# Reworking a minibinder against a DUF4304 domain-containing protein

Our target, a DUF4304 domain-containing protein: MADGSAPTAQQAFTALMRARIAPGLRALGFKGSGRTYELPHLETWALIGFQKAAHSTAEHIEFTVNVTVADKRGWAQARRREPHLPARPSPNTVYGAAAWHSRIGRLLPANRDTWWTISATTDPEPVARGVISAVTEYALPAIRERRRA

Our starting design, a minibinder of 94 residues: MSRVEVLMATYDEDRARSTVRFRHRGRILIARLTFLPGNRVFVEIFDERGNLLASRTVDLDDPAFAGFGAILQADPEVLEPQLRRLLRAFGLDD

Here is the predicted structure of the unmutated complex.
Amino acid sequence: MADGSAPTAQQAFTALMRARIAPGLRALGFKGSGRTYELPHLETWALIGFQKAAHSTAEHIEFTVNVTVADKRGWAQARRREPHLPARPSPNTVYGAAAWHSRIGRLLPANRDTWWTISATTDPEPVARGVISAVTEYALPAIRERRRA
Amino acid sequence: MSRVEVLMATYDEDRARSTVRFRHRGRILIARLTFLPGNRVFVEIFDERGNLLASRTVDLDDPAFAGFGAILQADPEVLEPQLRRLLRAFGLDD
């Protein structure tokens, strides 16, 4: 087997995020870059994050999406009790009862862990479309539901 | 009691390492899991003061340890039951 583009799965993932997923998220109203995006709101932290699988290799990267919602007043109160908590939650960190968390696959109808795969030869467009569709159809409604005051 | 309450779980993709702070039987423990070649995980368990209580490299292909991958990836749905299994595997769930 000829491998003409070794060390490129990470480059493909970075390009997918920068060129397709981030612009798609910004079109949905998110702010952010890289692996962490926020849907701004006066009273809640509403965040999504991208997590690369531990078993990713030079040839294949797997990644998923984490969704976090936390009441800003409740978060500030949690920080007074737990001073090591950051000023805002990271969507790729689980905080127990201090913030609601879900992996995006648990929000989908199939209700199972869902990961996307990209390699140097993967067409990025269907991957980006699948991610943006999952955010649009399932993560955003879940955020809105958790955000209602 | 074998109850586990997750307080924080972080994943460091550069080190392929998760760190989970959790409460068990009124004490705070820290589990640190580092992914290794060959589908293995180096598991370290610390008390709150940083003393190493136990460590072991386990093979995720072994059914007894396959669920530890969910701890490594900080999967919120299964983190607490898998931490209980981890404590039992290390003789710390008394």
């Amino acid at each position: 087997m000829a491998d003409g583009s070794a060390p490129t799965a990470q480059q493909a993932f970075t390009a997918l995020m920068r060129a397709r997923i981030a612009p798609g998220l910004r079109a949905l109203g998110f702010k952010g870059s890289g692996r962490t995006y926020e849907l701004p709101h006066l009273e809640t932290w509403a965040l999504i994050g991208f997590q690369k699988a531990a078993h990713s290799t030079a040839e294949h990267i797997e990644f998923t999406v984490n969704v976090t919602v936390a009441d800003k007043r409740g978060w500030a109160q949690a920080r007074r009790r737990e001073p090591h908590l950051p000023a805002r939650p990271s969507p790729n960190t689980v905080y127990g009862a201090a913030a609601w968390h879900s992996r995006i696959g648990r929000l989908l109808p199939a209700n199972r862990d869902t990961w996307w795969t990209i390699s140097a030869t993967t067409d990025p467009e269907p991957v980006a479309r699948g991610v943006i569709s999952a955010v649009t159809e399932y993560a955003l409604p879940a955020i809105r539901e958790r955000r209602r005051a | 009691m074998s109850r586990v309450e997750v307080l924080m779980a972080t994943y460091d993709e550069d080190r392929a390492r998760s760190t989970v702070r959790f409460r068990h039987r009124g004490r705070i423990l820290i589990a640190r899991l580092t992914f290794l070649p060959g589908n293995r995980v180096f598991v370290e368990i610390f008390d709150e003061r940083g003393n190493l209580l136990a460590s072991r490299t386990v093979d995720l292909d072994d059914p007894a340890f396959a669920g530890f991958g969910a701890i490594l990836q900080a999967d919120p749905e299964v983190l607490e039951p898998q931490l209980r299994r981890l404590l039992r595997a290390f003789g710390l769930d008394d």

Let us begin with the site. The binder's first strand made a backbone hydrogen bond with target V94, while binder Y11, F35, L72 and Q73 gathered around A54 on another target loop. Acidic binder side chains met target R35 and R106.

All the structures and outcomes we will discuss came from computation, with nothing measured at the bench. Each trial was built on, and compared with, the best design so far, which I will call the baseline.

## Trial 1: M8F/Y11H

We start on the binder's first strand, where M8 rested against target Y95. Binder Y11 touched target Q51 and A54 and hydrogen-bonded to the A54 backbone. The pair underperformed in silico and was dropped.

Phenylalanine added contact with target T93, but histidine lost both Q51 and the hydrogen bond. Its shorter reach may have been responsible, although neither replacement was tested alone.

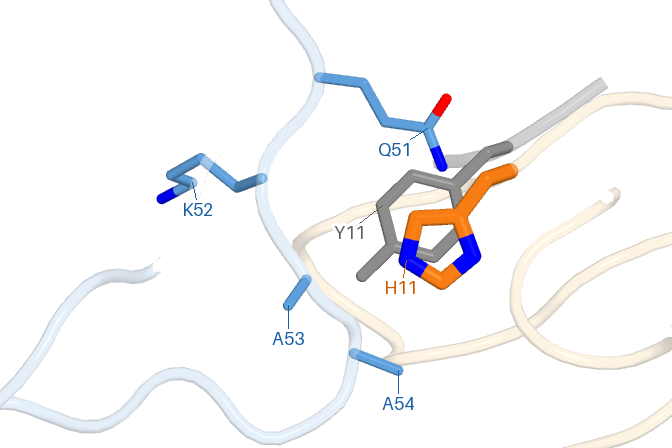
Binder Y11H beside target Q51 through A54, with the old side chain in gray, the new one in orange and target residues in blue. Only one of the repeated predictions is pictured each time, with dashes for its possible hydrogen bonds; only those that persist from model to model count as bonds in the text.

## Trial 2: F35Q/D75S

Binder F35, on the third strand, lay against target A54 and H55. Binder D75, in a loop, formed a salt bridge with target R106 while sitting near the like charge of D113. These replacements were predicted to diminish binding sharply, so the baseline stood.

Glutamine only grazed A54, and serine found no lasting partner. Losing the ring's packing and the salt bridge probably outweighed any relief from repulsion.

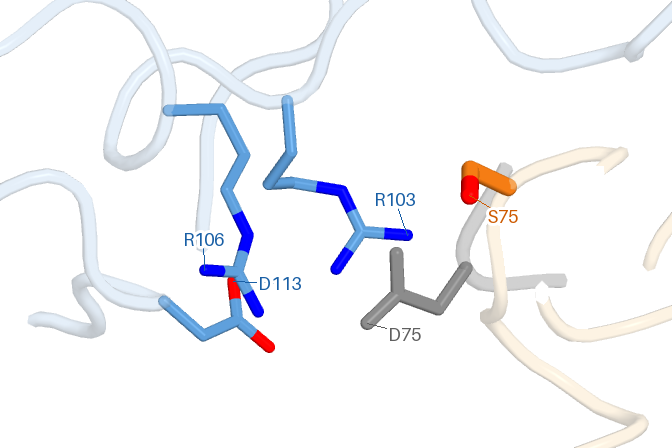
Binder D75S with target R103, R106 and D113.

## Trial 3: E13D

The binder's loop residue E13 paired with target R35 and leaned on K52. Shortening it by one methylene was predicted to boost binding, and E13D entered the baseline.

Aspartate kept both interactions. Elsewhere, binder T10 traded packing for a hydrogen bond with target T93, binder Q73 settled against target A54, and binder A74 lost its backbone bond to target R103. These mixed shifts offered no clear explanation.

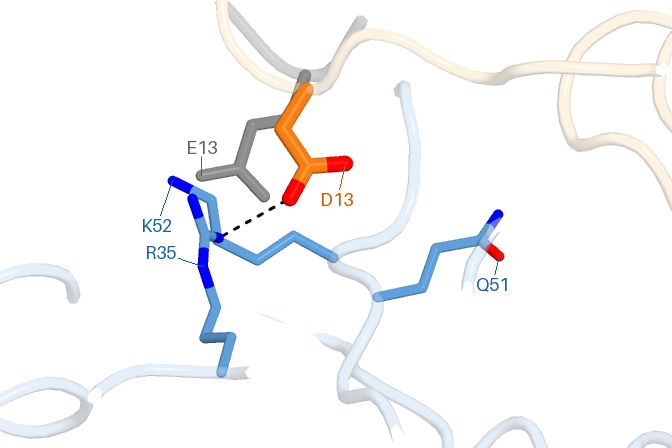
Binder E13D with target R35, Q51 and K52.

## Trial 4: Q73A

Now consider Q73, on the binder's first helix. It nestled against target A53, A54 and W115 and hydrogen-bonded to the A54 backbone, while its own backbone bonded to target Q51 and R103. The alanine variant was predicted to bind more weakly and was set aside.

Of those contacts, only the bonds from its own backbone survived, suggesting that the glutamine side chain contributed something a methyl group could not supply.

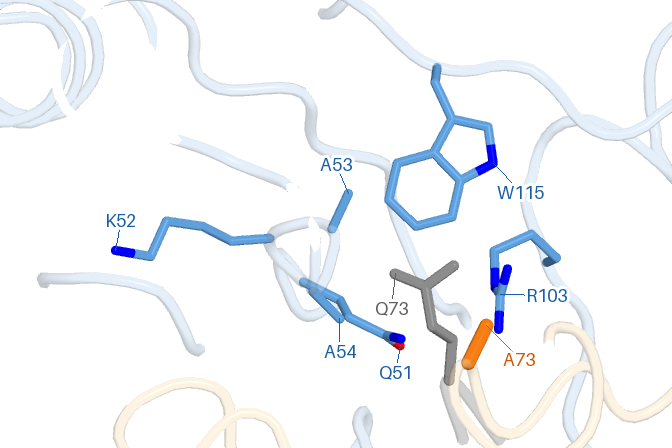
Binder Q73A among target Q51, A53, A54, R103 and W115.

## Trial 5: F35Y

This replacement added a hydroxyl to the binder ring lying against target A54 and H55. It was predicted to be harmless, with no clear gain, and the baseline kept phenylalanine.

Tyrosine touched the same residues, so the ring common to both presumably did the work.

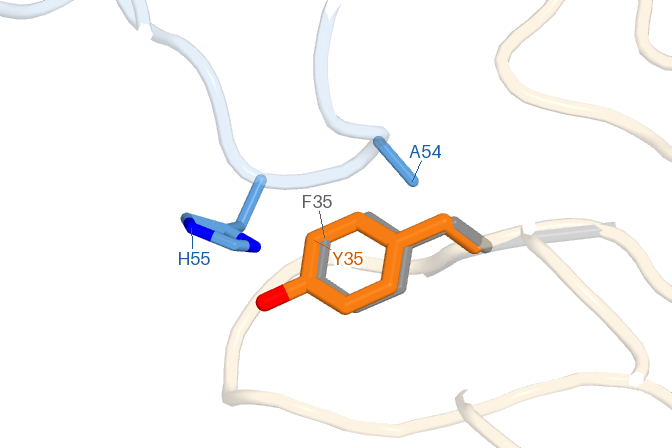
Binder F35Y beside target A54 and H55.

## Trial 6: Y11R

Here arginine replaced binder Y11, which had contacted target Q51 and A54 and bonded to the latter's backbone. The change was predicted to be harmful and was not kept.

Arginine still reached Q51 but let go of A54. It can donate hydrogen bonds, yet its flexible chain apparently could not position a donor as the rigid tyrosine ring had.

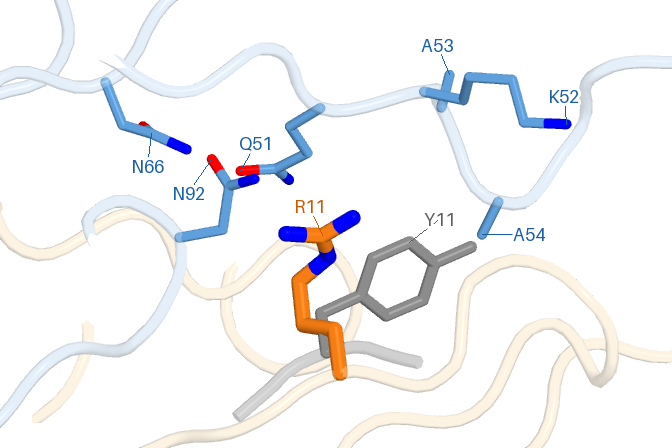
Binder Y11R with target Q51 through A54, N66 and N92.

## Trial 7: A9L/P76S

Binder A9 touched target V94 and joined it backbone to backbone. Binder P76, on the second helix, sat against target V94, H101 and R103. Together the replacements outperformed the baseline in silico, and both were carried forward.

Leucine preserved the V94 interactions. Serine stayed against V94 and H101 and added hydrogen bonds to the backbone and side chain of H101. Elsewhere, binder Y11 gained a bond to the target's K52 backbone, and binder A16 met target A54. The new polar contacts were a plausible cause, though leucine's share could not be separated.

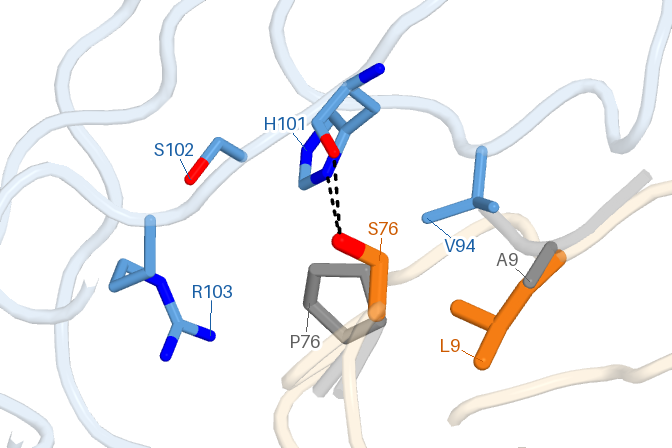
Binder A9L/P76S with target V94, H101, S102 and R103.

## Trial 8: D13W/Q73D

Binder D13 held the salt bridge to target R35, and binder Q73 fitted against target A53, A54 and W115. With both exchanged, the design was predicted to bind far more weakly and was discarded.

Tryptophan spread over target F13, R35, Q51 and K52 and hydrogen-bonded to Q10, but the salt bridge was gone. Aspartate at 73 retained the hydrogen bonds and W115 contact while losing the packing against A53 and A54. Notice that touching more of the target apparently did not repay those losses.

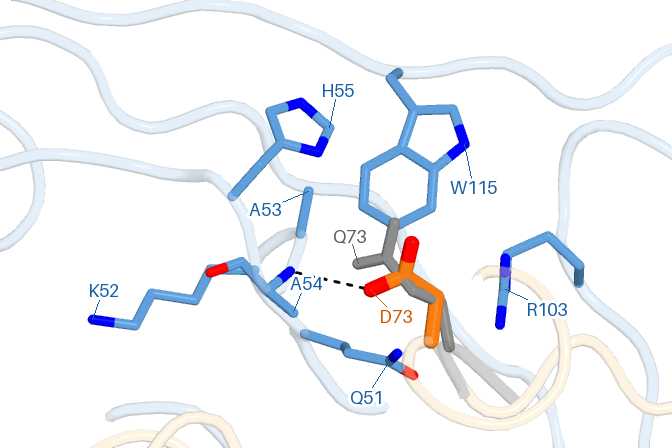
Binder Q73D among target Q51 through H55, R103 and W115.

## Trial 9: Y11S

By now binder Y11 bonded to the target backbone at K52 and A54, besides lying against Q51 and A54. Serine in its place underperformed badly in silico, and tyrosine stayed.

Serine made no persistent contact with the target. Both residues carry a hydroxyl, so what mattered was probably the ring, which supplied packing surface and held that hydroxyl within reach of the loop.

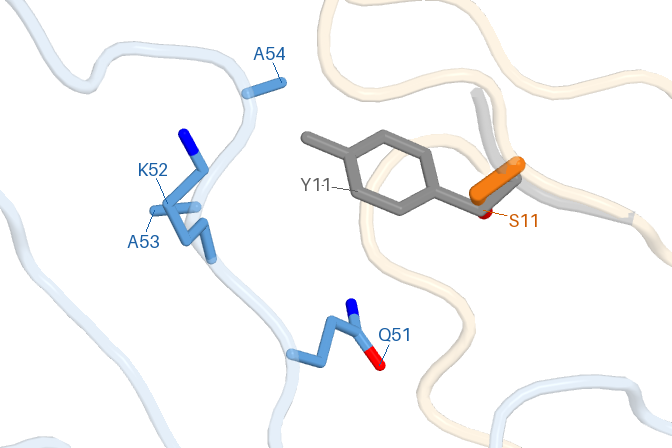
Binder Y11S beside target Q51, K52, A53 and A54.

## Trial 10: A74E/D75I

In the loop between the binder's helices, the A74 backbone bonded to target R103, and D75 paired with target R106. This combination was predicted to be very harmful and went no further.

The modelled placement was too uncertain for us to read new contacts. Isoleucine cannot form a salt bridge, and an acid one position earlier may have been no substitute.

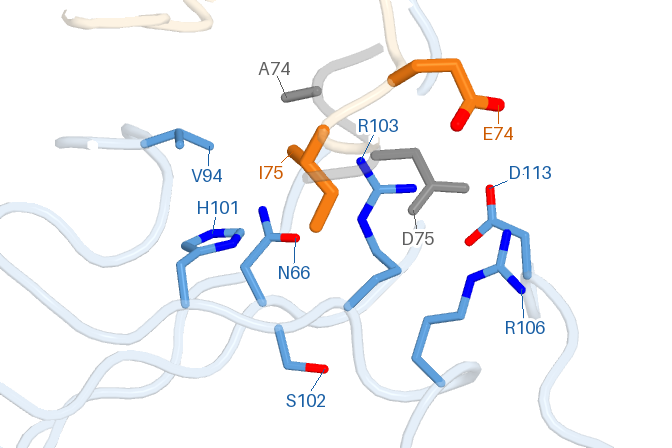
Binder A74E/D75I with target residues including R103, R106 and D113.

## Trial 11: D13L/L79I

Binder D13 engaged target R35 and K52, while L79, on the binder's second helix, touched target V94. The replacements were predicted to diminish binding greatly, leaving the baseline unchanged.

Again, no reliable arrangement of the complex emerged. Leucine at 13 removed a charge suited to its basic neighbours, but this trial alone could not apportion the loss.

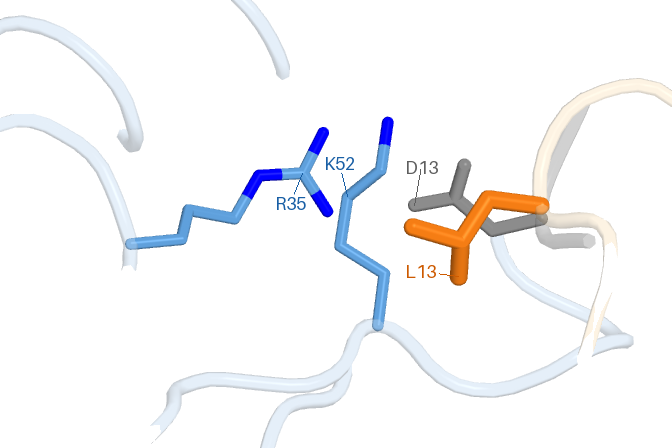
Binder D13L near target R35 and K52, with the variant laid onto the earlier design's pose.

## Trial 12: L79I

Next came the same replacement of binder L79, the neighbour of target V94, on its own. It underperformed in silico and was rejected.

Isoleucine, which branches closer to the backbone, merely brushed V94, so shape seemed to count as well as hydrophobicity. This milder setback also implied that D13L had contributed to the previous one.

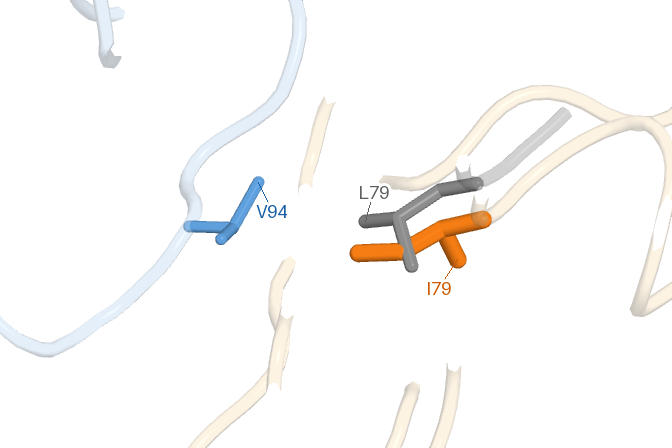
Binder L79I beside target V94.

## Trial 13: F35R

We return to binder F35 and its contacts with target A54 and H55. With arginine there, the design was predicted to bind much more weakly, and the baseline held.

Arginine touched the same residues, so the contacts did not explain the result. Taken with the glutamine and tyrosine variants, it suggested a preference for a flat, uncharged aromatic ring.

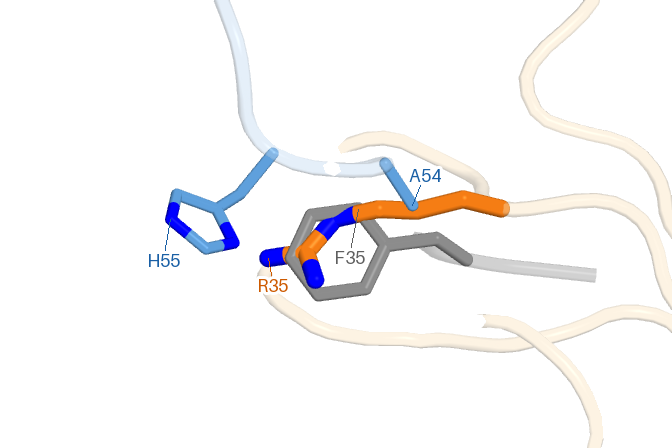
Binder F35R beside target A54 and H55.

## Trial 14: L79F

This time phenylalanine replaced binder L79 at its contact with target V94. The replacement was predicted to be strongly harmful, and leucine remained.

Despite its size, the ring hardly reached V94. Binder S76 also lost its hydrogen bonds to target H101, as did binder Y11 its bond to the target's K52 backbone. The extra bulk may have nudged nearby parts of the interface out of line.

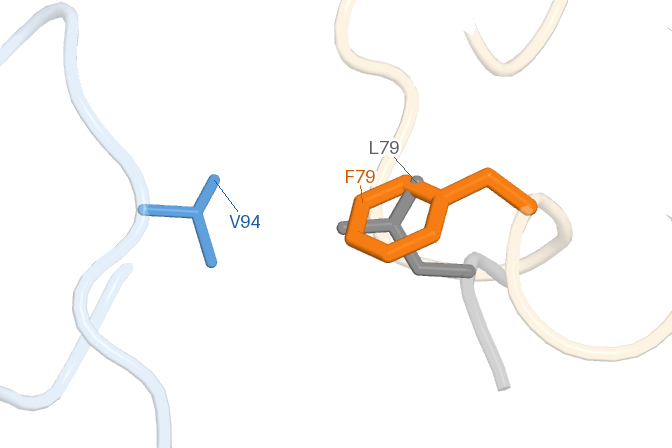
Binder L79F beside target V94.

## Trial 15: Q73K/D75G

Binder Q73 lay against the target's A54 loop and W115, and binder D75 bridged to target R106. The variant underperformed by a wide margin in silico and was abandoned.

It could not be placed on the target with confidence. Adding a positive charge and removing a negative one near target R103 and R106 was plausibly unfavorable, and glycine may also have loosened the binder's loop.

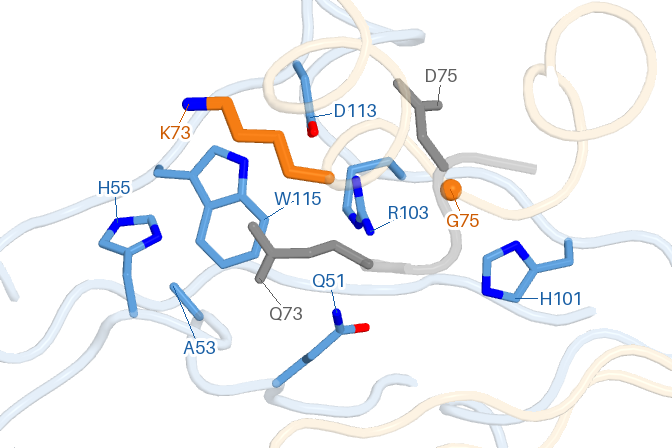
Binder Q73K/D75G, overlaid on the earlier design's pose, with target residues including Q51, R103, D113 and W115.

## Trial 16: L7M/A16D

On the binder's first strand, L7 skimmed target V94, Y95 and G96; on its second, A16 sat against target A54. The pair was predicted to diminish binding substantially, and neither replacement was retained.

Methionine remained peripheral, adding only a faint touch on target E82. Aspartate still met A54, while binder S76 lost its bond to the target's H101 backbone. Pressing a charge against alanine's methyl group could have been costly, though that effect was not isolated.

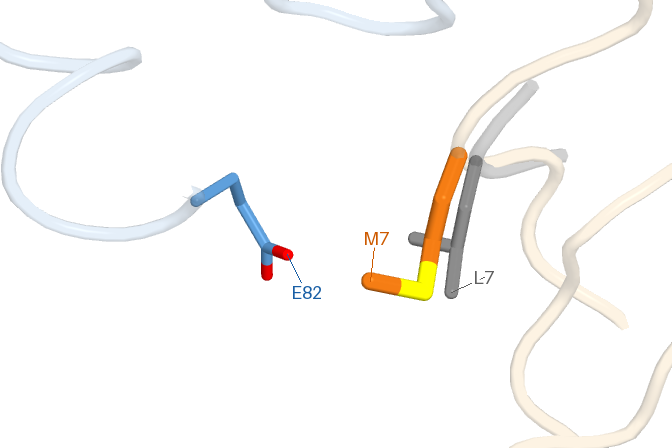
Binder L7M near target E82.

## Trial 17: D13E/F35Y

Binder D13, the partner of target R35 and K52, reverted to glutamate, and binder F35, against target A54 and H55, became tyrosine. This design was predicted to bind more tightly and became the baseline.

Both positions kept their partners, leaving the gain unexplained by contacts. Recall that aspartate had been favored earlier and tyrosine had been neutral. Their effects may have depended on each other, or on the arrival of A9L/P76S in between.

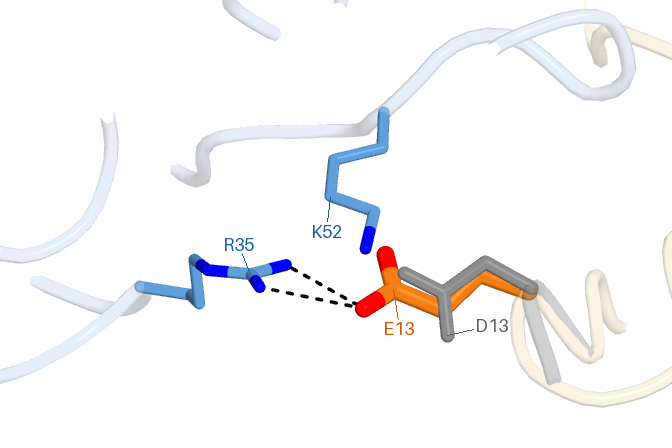
Binder D13E with target R35 and K52.

## Trial 18: L7V/L72F

Binder L7 lightly touched target V94 through G96, and L72, on the binder's first helix, rested on target A54. In silico, these replacements underperformed severely, so the baseline was retained.

Valine made only glancing contacts. Phenylalanine kept A54 and gained a bond from its backbone to target Q51, but binder Y11 lost its hydrogen bonds to the target loop, and binder A16 parted from A54. The larger ring may have crowded this cluster, although valine could also have played a part.

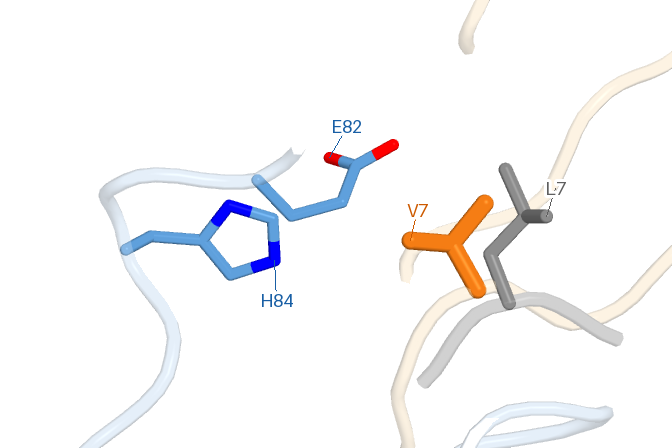
Binder L7V near target E82 and H84.

## The resulting design: A9L/F35Y/P76S

The best design overall came from trial 17: MSRVEVLMLTYDEDRARSTVRFRHRGRILIARLTYLPGNRVFVEIFDERGNLLASRTVDLDDPAFAGFGAILQADSEVLEPQLRRLLRAFGLDD

It was predicted to bind far more tightly than the starting design, and its interface was modelled with confidence. Because position 13 had returned to glutamate, the net change was A9L/F35Y/P76S.

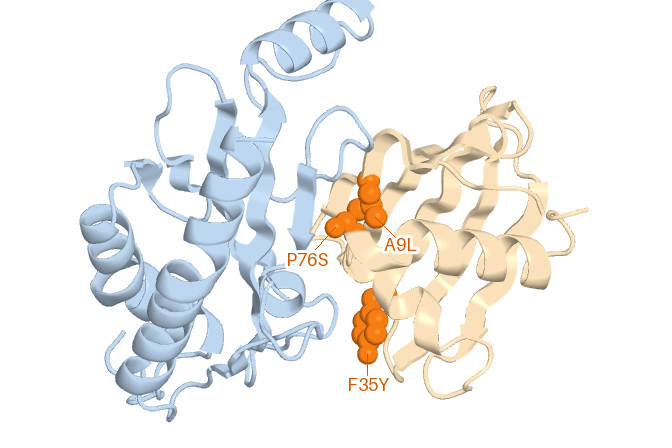
The whole final complex, with the target in pale blue, the binder in pale orange and the side chains that differ from the start as orange spheres.

## What this target wants from a binder

So what can we take home? The predictions favored a close fit around target A54. On the binder, that meant tyrosine at 11 to reach the target backbone, glutamine at 73 to hydrogen-bond and pack, and an aromatic ring at 35. Alanine at 16 and leucine at 72 completed the cluster, though each was changed only as part of a pair.

Around target V94 and H101, they favored a backbone hydrogen bond from binder position 9, leucine there together with serine at 76, and leucine at 79. Target R35 and R106 appeared best served by acids at binder positions 13 and 75, with the preferred length at 13 depending on context.

By the same predictions, we should avoid removing those acids, putting arginine in place of the rings at 11 or 35, trimming 11 or 73, and reshaping leucine 79. Added charge or bulk beside target A54 also deserves caution, since designs that gained a contact while disturbing that cluster fared poorly in silico.